# Designing a nanobody against a HicB-like antitoxin

The surface covered by this binder is a mixed one on the HicB-like antitoxin domain-containing protein from Catenulispora: a helix lined with small, greasy and acidic side chains, beside the edge of a strand rich in polar groups, with a loop carrying an aromatic ring at the border. HicB antitoxins are best known for neutralizing a partner toxin, HicA. The binder is a nanobody, a single antibody domain of 120 residues.

Target: MTGPATPETYRAIAELDGEWWVVTVPDLRGVYTQGRTYEQARAMARDAIATMLDTAPDRVAVAMEVRLPGHAEDTISEVARARAARDEAAAAEQRKLRESARRLKAAGVKVVDAAVLLGVSKQRVYQLLTDH

Starting binder: QVQLQESGGGLVQPGGSLRLSCAASGSIESLNSIGWYRQAPGKQREQVATILSGGPAYYADSVKGRFTISRDNAKNTVYLQMNSLKPEDTAVYYCNAGWPVGPTRGGFSWGQGTQVTVSS

Co-folded model of the target and the binder:
């Protein structure tokens, strides 16, 4: 019987050893492979897992955890956190712009003036008022 | 495609030794990995020892100090020297090789397996 279509996710640990990315998969008792690039190493891990389990590669997802000398991977996490914060701030700004455009219109403020007050184009004010 | 042929399995007494060989149909220098897995009846397949083309070798905790993986690139052959064998080493031993298929895929091959039985 075939199982559900959802791929199963496996944690993989990637470490740099010379010019190779070496990958282990702890939950499968020592799947051990490597790649010349990070992406190749992920692909080797996915396909090694699939081969170990006798399943198709598209049934396997790999969650890579990078470990580097001197904890250099921390800078990757710092970038990811900064990007997430930027994305959240951008989403919050869009919500505030829509709310404010509606409130200014309700207060009788013309679109030309709302654009100046909100620091956006008139076209953008129209979009904010018509966005569903 | 890399084809793999294992040999060297058999029946041996506890404390004994065996050497498994895995002959590859092509150059093992181009492989990302080559090594040995085993599967005992009723158990999941597990990694035993793997050597990466860059040189490092992995050993399962249960075999460290007793098993040694090595390779002969000129013969395209990988060996598993198994010493101080125990009944719990009884399993079918499979050779496995991995190589890149472009930047986003890996290929893997299994041999057909060789039986190792450790029993008095």
């Amino acid at each position: 019987m075939t199982g559900p279509a959802t791929p199963e996710t496996y944690r993989a640990i990637a470490e740099l050893d010379g010019e190779w990315w070496v990958v282990t998969v702890p939950d499968l008792r020592g799947v051990y492979t490597q790649g010349r690039t990070y992406e190749q190493a992920r692909a080797m891990a996915r396909d090694a897992i699939a081969t170990m389990l006798d399943t198709a590669p598209d049934r396997v997802a790999v969650a890579m955890e990078v470990r580097l000398p001197g904890h250099a991977e921390d800078t990757i996490s710092e970038v990811a956190r900064a990007r997430a914060a930027r994305d959240e701030a951008a989403a919050a700004e869009q919500r505030k712009l829509r709310e404010s455009a509606r409130r200014l219109k309700a207060a009788g403020v013309k679109v030309v003036d709302a654009a100046v007050l909100l620091g956006v184009s008139k076209q953008r004010v129209y979009q904010l008022l018509t966005d569903h | 495609q890399v084809q793999l042929q294992e040999s060297g399995g058999g029946l041996v007494q506890p404390g004994g030794s065996l050497r498994l060989s895995c002959a590859a149909s092509g150059s093992i220098e181009s492989l990302n990995s080559i090594g040995w897995y085993r599967q005992a009846p009723g158990k999941q397949r597990e990694q035993v020892a793997t050597i990466l083309s860059g040189g490092p070798a992995y050993y399962a905790d249960s075999v460290k100090g007793r098993f040694t993986i090595s390779r002969d690139n000129a013969k395209n052959t990988v060996y598993l020297q198994m010493n101080s064998l125990k009944p719990e080493d009884t399993a079918v031993y499979y050779c496995n090789a991995g190589w890149p298929v472009g930047p986003t895929r890996g290929g893997f091959s299994w041999g057909q397996g060789t039986q190792v039985t450790v029993s008095s």

Both chains are numbered sequentially, so binder positions may differ from standard antibody numbering. On the target, the helical part of the site includes E39, Q40, A43, M44, D47, A48, T51 and M52; the strands supply W20, V22, T33, Q34 and G35; the loops add R29, G30 and Y32.

In the starting design, three loops and some framework shared the work. In CDR1, N32 hydrogen-bonded to target Q34 through both its backbone and its side chain, and lay against target M44. In CDR2, L52 covered target V22, Y32, T33 and Q34, while Y58 rested on target Y32. In CDR3, F108 lay against target M44, D47, A48 and T51. Framework residues Y37, R45 and W110 met target M52.

The structures and the binding outcomes below were all computed from predicted interfaces; none has been measured in a laboratory. Each variant was compared with the incumbent, the best design so far, which at first was the starting design.

## 1. S to R at position 33

S33 sat in CDR1 and made only slight contact with target Y32 and T33. The swap replaced a small, neutral side chain with a long, positively charged one.

The variant ranked far lower than the incumbent, which stayed in place. No reliable placement of the binder was predicted, so there were no new contacts to read and the drop went unexplained.

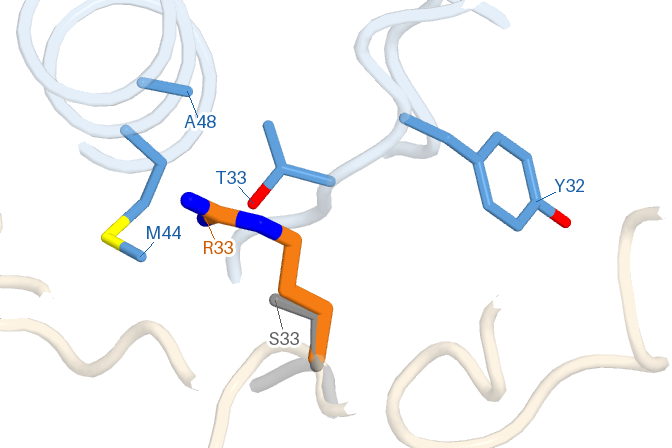
This close-up shows S to R at position 33, the variant laid onto the earlier design's pose, with the old side chain in gray, the new one in orange and target Y32, T33, M44 and A48 in blue. Dashes in these pictures mark polar contacts in a single prediction; the text counts only contacts that most of the models share.

## 2. S to R at position 33, with S to T at position 53

This variant made the same CDR1 swap and added one in CDR2. S53 had only grazed target W20 and Q34, and threonine is a slightly larger residue that keeps the hydroxyl.

The pair was superior by the score and became the incumbent. R33 now formed a salt bridge with target D47, hydrogen-bonded to target T33 and lay against target T33 and A48. The backbone of T53 hydrogen-bonded to target Q34, and binder D61 gained a salt bridge with target R29. F108 gave up its packing against target M44 and A48. The positive charge of R33 probably suited the acidic D47, but the arginine had failed alone, so the gain belongs to the pair.

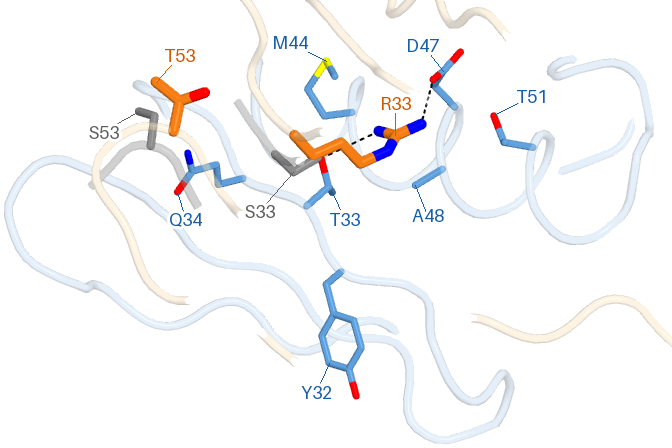
This close-up shows S to R at position 33 and S to T at position 53, with target Y32, T33, Q34, M44, D47, A48 and T51 drawn.

## 3. L to P at position 52

L52, in CDR2, lay against target V22, T33 and Q34, a greasy side chain on a partly greasy patch.

Proline here was predicted to be severely damaging, and the incumbent was kept. The model gave no trustworthy pose, so any reason is indirect: proline is rigid and smaller than leucine, and may have suited neither the loop nor the patch.

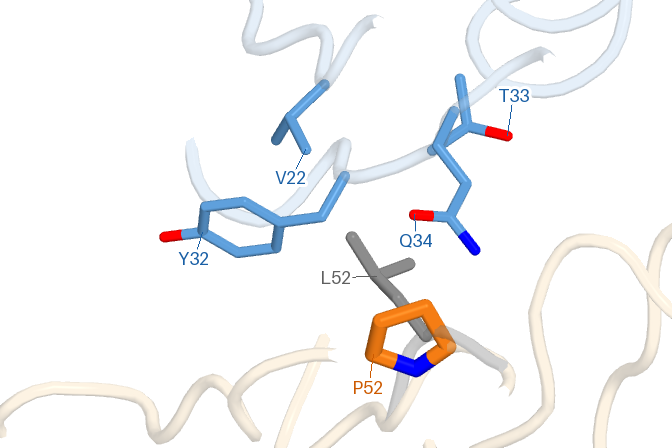
This close-up shows L to P at position 52, the variant laid onto the earlier design's pose, with target V22, Y32, T33 and Q34 drawn.

## 4. L to Y at position 52, with T to L at position 104

The same CDR2 leucine was swapped for a larger aromatic residue. In CDR3, T104, which made only light contact with target A43, became a greasy leucine.

The variant ranked lower, and the incumbent held. Y52 did find contacts: a hydrogen bond to the backbone of target Y32, and packing against target Y32, T33, Q34 and M44. L104 reached target E39. But the whole pose shifted, and N32 lost both its hydrogen bonds with target Q34. Those losses may have outweighed the gains, though the pair cannot show which swap was responsible.

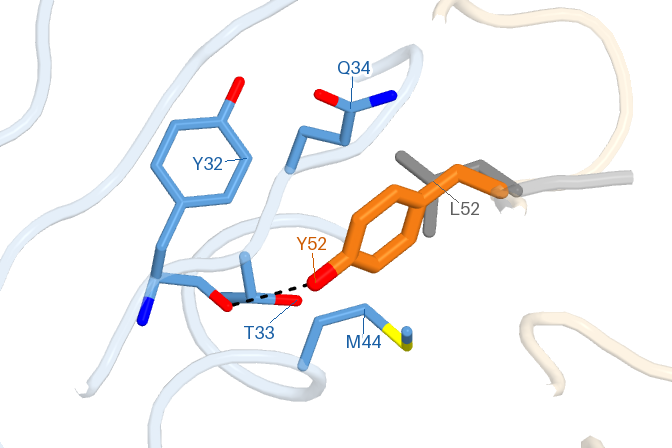
This close-up shows L to Y at position 52, the old binder laid onto the new pose, with target Y32, T33, Q34 and M44 drawn.

## 5. Y to F at position 58, with R to N at position 105

Y58, at the end of CDR2, stacked against target Y32. R105, in CDR3, only brushed target A43. The first swap removed a hydroxyl; the second removed a positive charge and much of the side chain's length.

Together they were predicted to impair binding badly, and the incumbent was unchanged. With no dependable pose to examine, the contacts could not say which swap did the harm, or why.

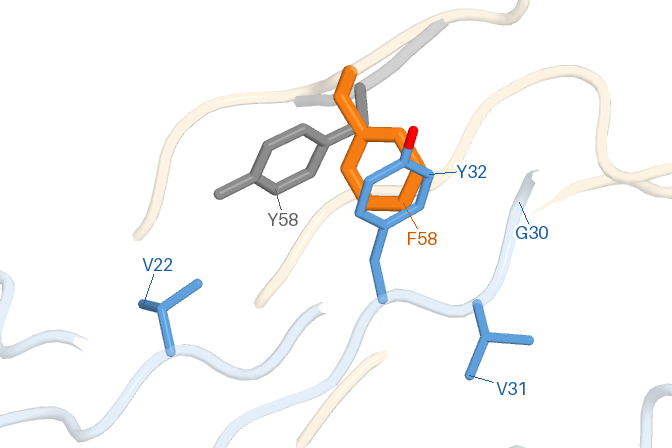
This close-up shows Y to F at position 58, the variant laid onto the earlier design's pose, with target V22, G30, V31 and Y32 drawn.

## 6. G to R at position 106

G106 lay in CDR3, lightly touching target A43, M44 and D47. Glycine has no side chain beyond a hydrogen, and arginine has one of the longest.

The variant was far inferior by the score and was not carried forward. The predicted pose could not be trusted. Size is the likeliest reason: a glycine this close to the helix may have left little room for a long side chain, even with an acidic residue nearby.

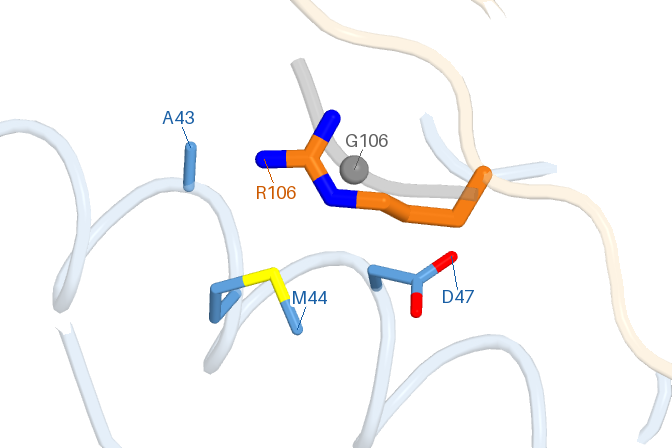
This close-up shows G to R at position 106, with target A43, M44 and D47 drawn.

## 7. P to K at position 56

P56 sat in CDR2 at the rim of the interface, with only a faint contact to target D17.

Lysine was predicted to be advantageous, and this variant became the incumbent. K56 itself still touched target D17 only faintly. The visible change was next door: the side chain of T53 now hydrogen-bonded to target Q34 and lay against target W20, while its backbone bond to Q34 was lost. A positive charge near the acidic D17 may also have helped, although no salt bridge was modelled.

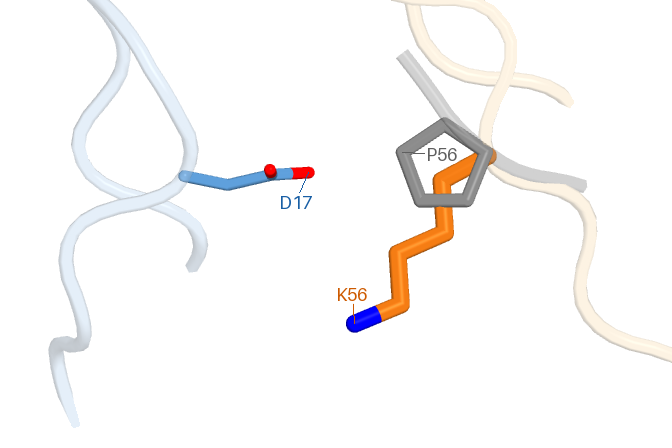
This close-up shows P to K at position 56, with target D17 drawn.

## 8. T to R at position 104

T104, in CDR3, had slight contact with target A43 and R46. This swap tried a long, charged side chain there.

It ranked lower, leaving the incumbent in place. R104 kept only a light touch on target A43. Elsewhere, R33 gained a salt bridge with target D47, but three hydrogen bonds went: N32 backbone to target Q34, R33 to target T33, and G106 backbone to target D47. The arginine brought no firm contact of its own to offset those losses, which may explain the result.

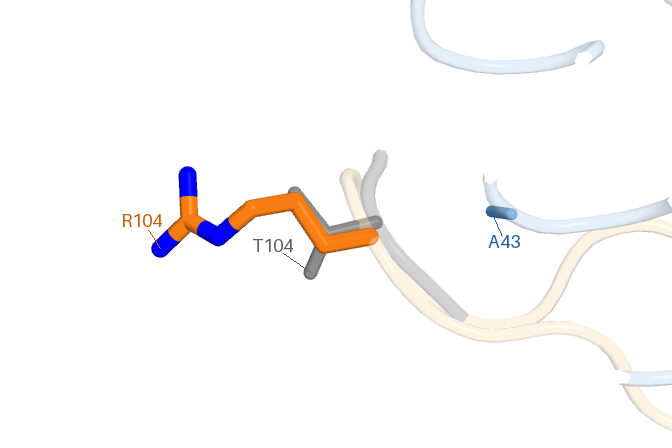
This close-up shows T to R at position 104, with target A43 drawn.

## 9. N to Y at position 32

N32 was the busiest residue in CDR1. Its backbone hydrogen-bonded to target Q34, its side chain to the backbone of Q34 and to target Q40, and it lay against target M44.

Tyrosine was predicted to impair binding, so asparagine stayed. Y32 spread over more of the target, covering W20, Q34, G35, R36, Q40 and M44, and it kept the backbone bond to Q34 and the bond to Q40. It lost the side-chain bond to the backbone of Q34, and R33 lost its contacts with target T33. More surface apparently did not make up for the lost polar contacts.

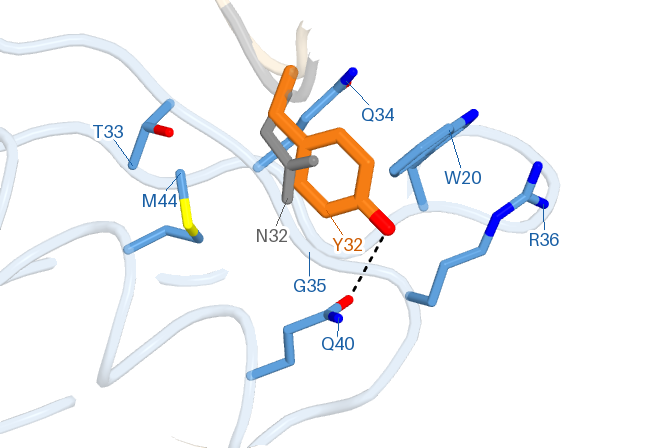
This close-up shows N to Y at position 32, with target W20, T33, Q34, G35, R36, Q40 and M44 drawn.

## 10. F to N at position 108

By this stage F108, in CDR3, made only light contact with target D47 and T51. The swap exchanged a large greasy ring for a small polar amide.

The variant ranked higher and became the incumbent. N108 hydrogen-bonded to both target D47 and target T51, and R33 formed a salt bridge with D47. Some bonds were traded elsewhere, including the loss of the one from the G106 backbone to D47. A polar side chain probably suited these two polar neighbors better than a greasy ring.

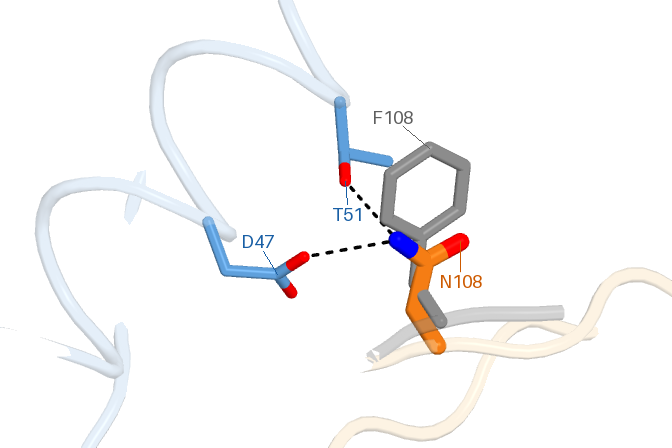
This close-up shows F to N at position 108, with target D47 and T51 drawn.

## 11. N to S at position 96, with G to L at position 107

Both residues were in CDR3 and both were lightly engaged: N96 with target T51, G107 with target M44 and D47.

The pair was predicted to be strongly damaging, and the incumbent remained. S96 still grazed T51, and L107 touched only D47. Farther off, N32 lost its hydrogen bond to target Q40, and P100 lost its packing against target M44. These changes seem too modest to explain so large a fall, and the swaps were not separated.

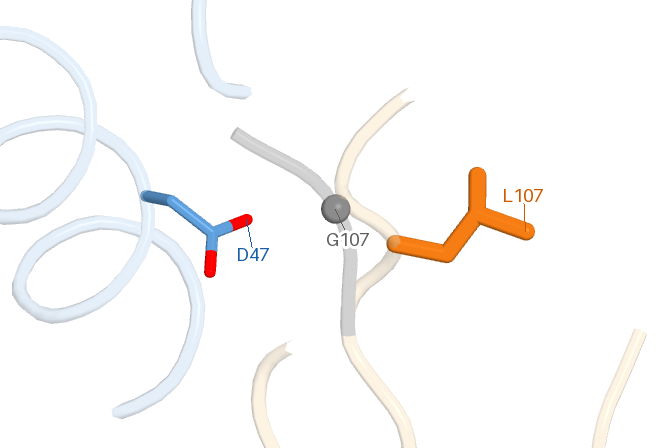
This close-up shows G to L at position 107, with target D47 drawn.

## 12. N to S at position 32, with R to S at position 33

This variant shortened two neighboring CDR1 side chains. N32 hydrogen-bonded to target T33, Q34 and Q40; R33 held a salt bridge with target D47 and lay against target T33 and A48.

It was inferior by the score, and the incumbent stood. S32 kept its side-chain bond to the backbone of Q34 but lost the others, and S33 was left with slight contact to target Y32 and T33. Serine is short and uncharged, so the pair probably could not replace the reach of asparagine or the charge of arginine.

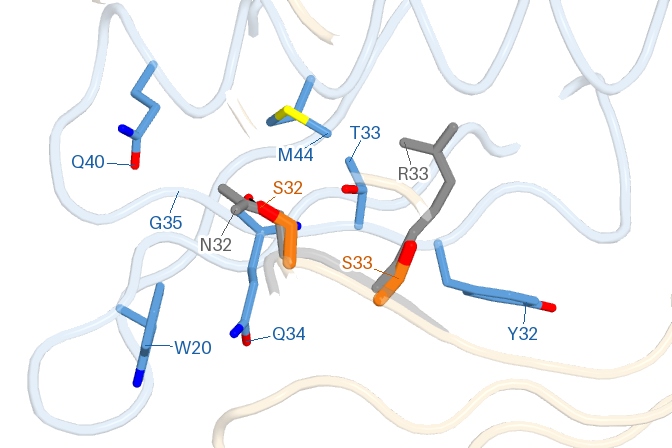
This close-up shows N to S at position 32 and R to S at position 33, with target W20, Y32, T33, Q34, G35, Q40 and M44 drawn.

## 13. G to W at position 107, with N to H at position 108

In CDR3, G107 lightly touched target M44 and D47, and N108 hydrogen-bonded to target D47 and T51. The swaps introduced two rings, one large and greasy, one polar.

The pair was predicted to be tolerated, scoring about level with the incumbent, which was kept. H108 retained both hydrogen bonds and added packing against the same two residues, while W107 made no more contact than glycine had. Histidine is also polar, which may be why it could stand in for asparagine.

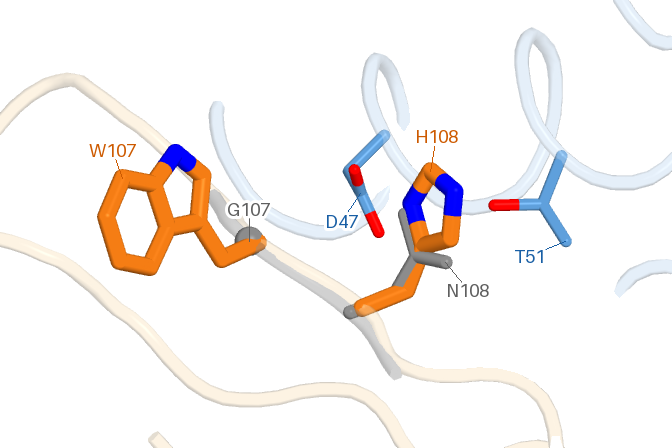
This close-up shows N to H at position 108 and G to W at position 107, with target D47 and T51 drawn.

## 14. T to R at position 104

The arginine swap was repeated, now with N108 in the background. T104 again made slight contact with target A43 and R46.

This time the result was a near tie, and the incumbent stayed. R104 only grazed A43, and no other contact changed notably. A side chain that adds and disturbs so little would be expected to matter little.

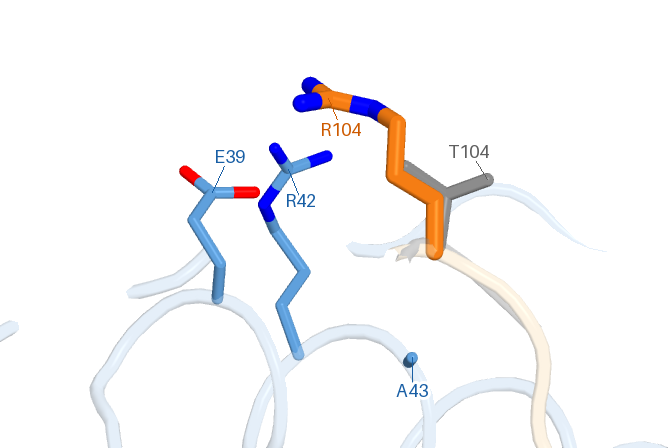
This close-up shows T to R at position 104, with target E39, R42 and A43 drawn.

## 15. T to Y at position 53, with Y to E at position 58

Both swaps were in CDR2. T53 lay against target W20 and hydrogen-bonded to target Q34; Y58 stacked against target Y32.

The variant ranked far lower, and the incumbent was retained. Y53 still covered W20 but lost the bond to Q34. E58 still touched Y32, and K56 gained a salt bridge with target D17. Losing the Q34 bond and an aromatic partner for Y32 may both have hurt; the pair does not separate them.

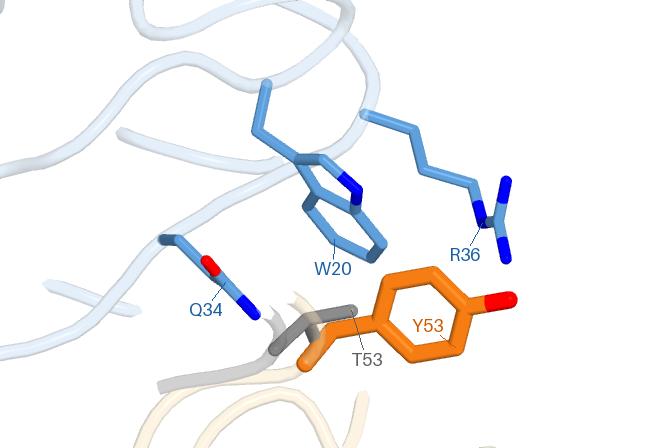
This close-up shows T to Y at position 53, with target W20, Q34 and R36 drawn.

## The final design

The best design carried four swaps: S to R at 33, S to T at 53, P to K at 56 and F to N at 108. It ranked far higher than the starting design, though its predicted interface was only moderately confident.

Final binder: QVQLQESGGGLVQPGGSLRLSCAASGSIESLNRIGWYRQAPGKQREQVATILTGGKAYYADSVKGRFTISRDNAKNTVYLQMNSLKPEDTAVYYCNAGWPVGPTRGGNSWGQGTQVTVSS

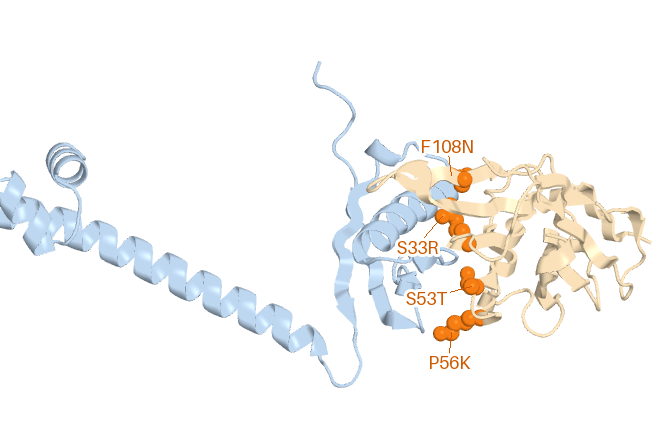
The whole final complex is shown with the target in pale blue, the binder in pale orange and the side chains that differ from the start as orange spheres.

## What this target wants from a binder

The predictions favor a polar CDR1 facing the target's strand edge and acidic helix. Asparagine at position 32 suited Q34 and Q40 better than tyrosine did; serine was tried there only alongside the loss of R33. Arginine at 33 can pair with D47, but it was favored only in company with T53.

In CDR2, the predictions favor a greasy, mid-sized leucine at 52, with proline clearly disfavored and tyrosine doubtful. They also favor a small hydroxyl residue at 53, near W20 and Q34, and lysine at 56, near D17. Tyrosine at 58 is best kept against Y32, though both of its replacements were tested alongside other swaps.

In CDR3, position 108 calls for a polar side chain that can hydrogen-bond to D47 and T51: asparagine was favored over phenylalanine, and histidine looked acceptable. Glycine at 106 should not give way to something as bulky as arginine. Position 104 offers little to gain, since arginine there ranged from harmful to neutral. Position 107 remains unclear, because tryptophan and leucine were each tried only with a partner swap and fared very differently.

The broader lesson is to match charge and polarity to D47, T51 and Q34, keep a greasy contact over V22 and T33, and be wary of added bulk that costs existing hydrogen bonds.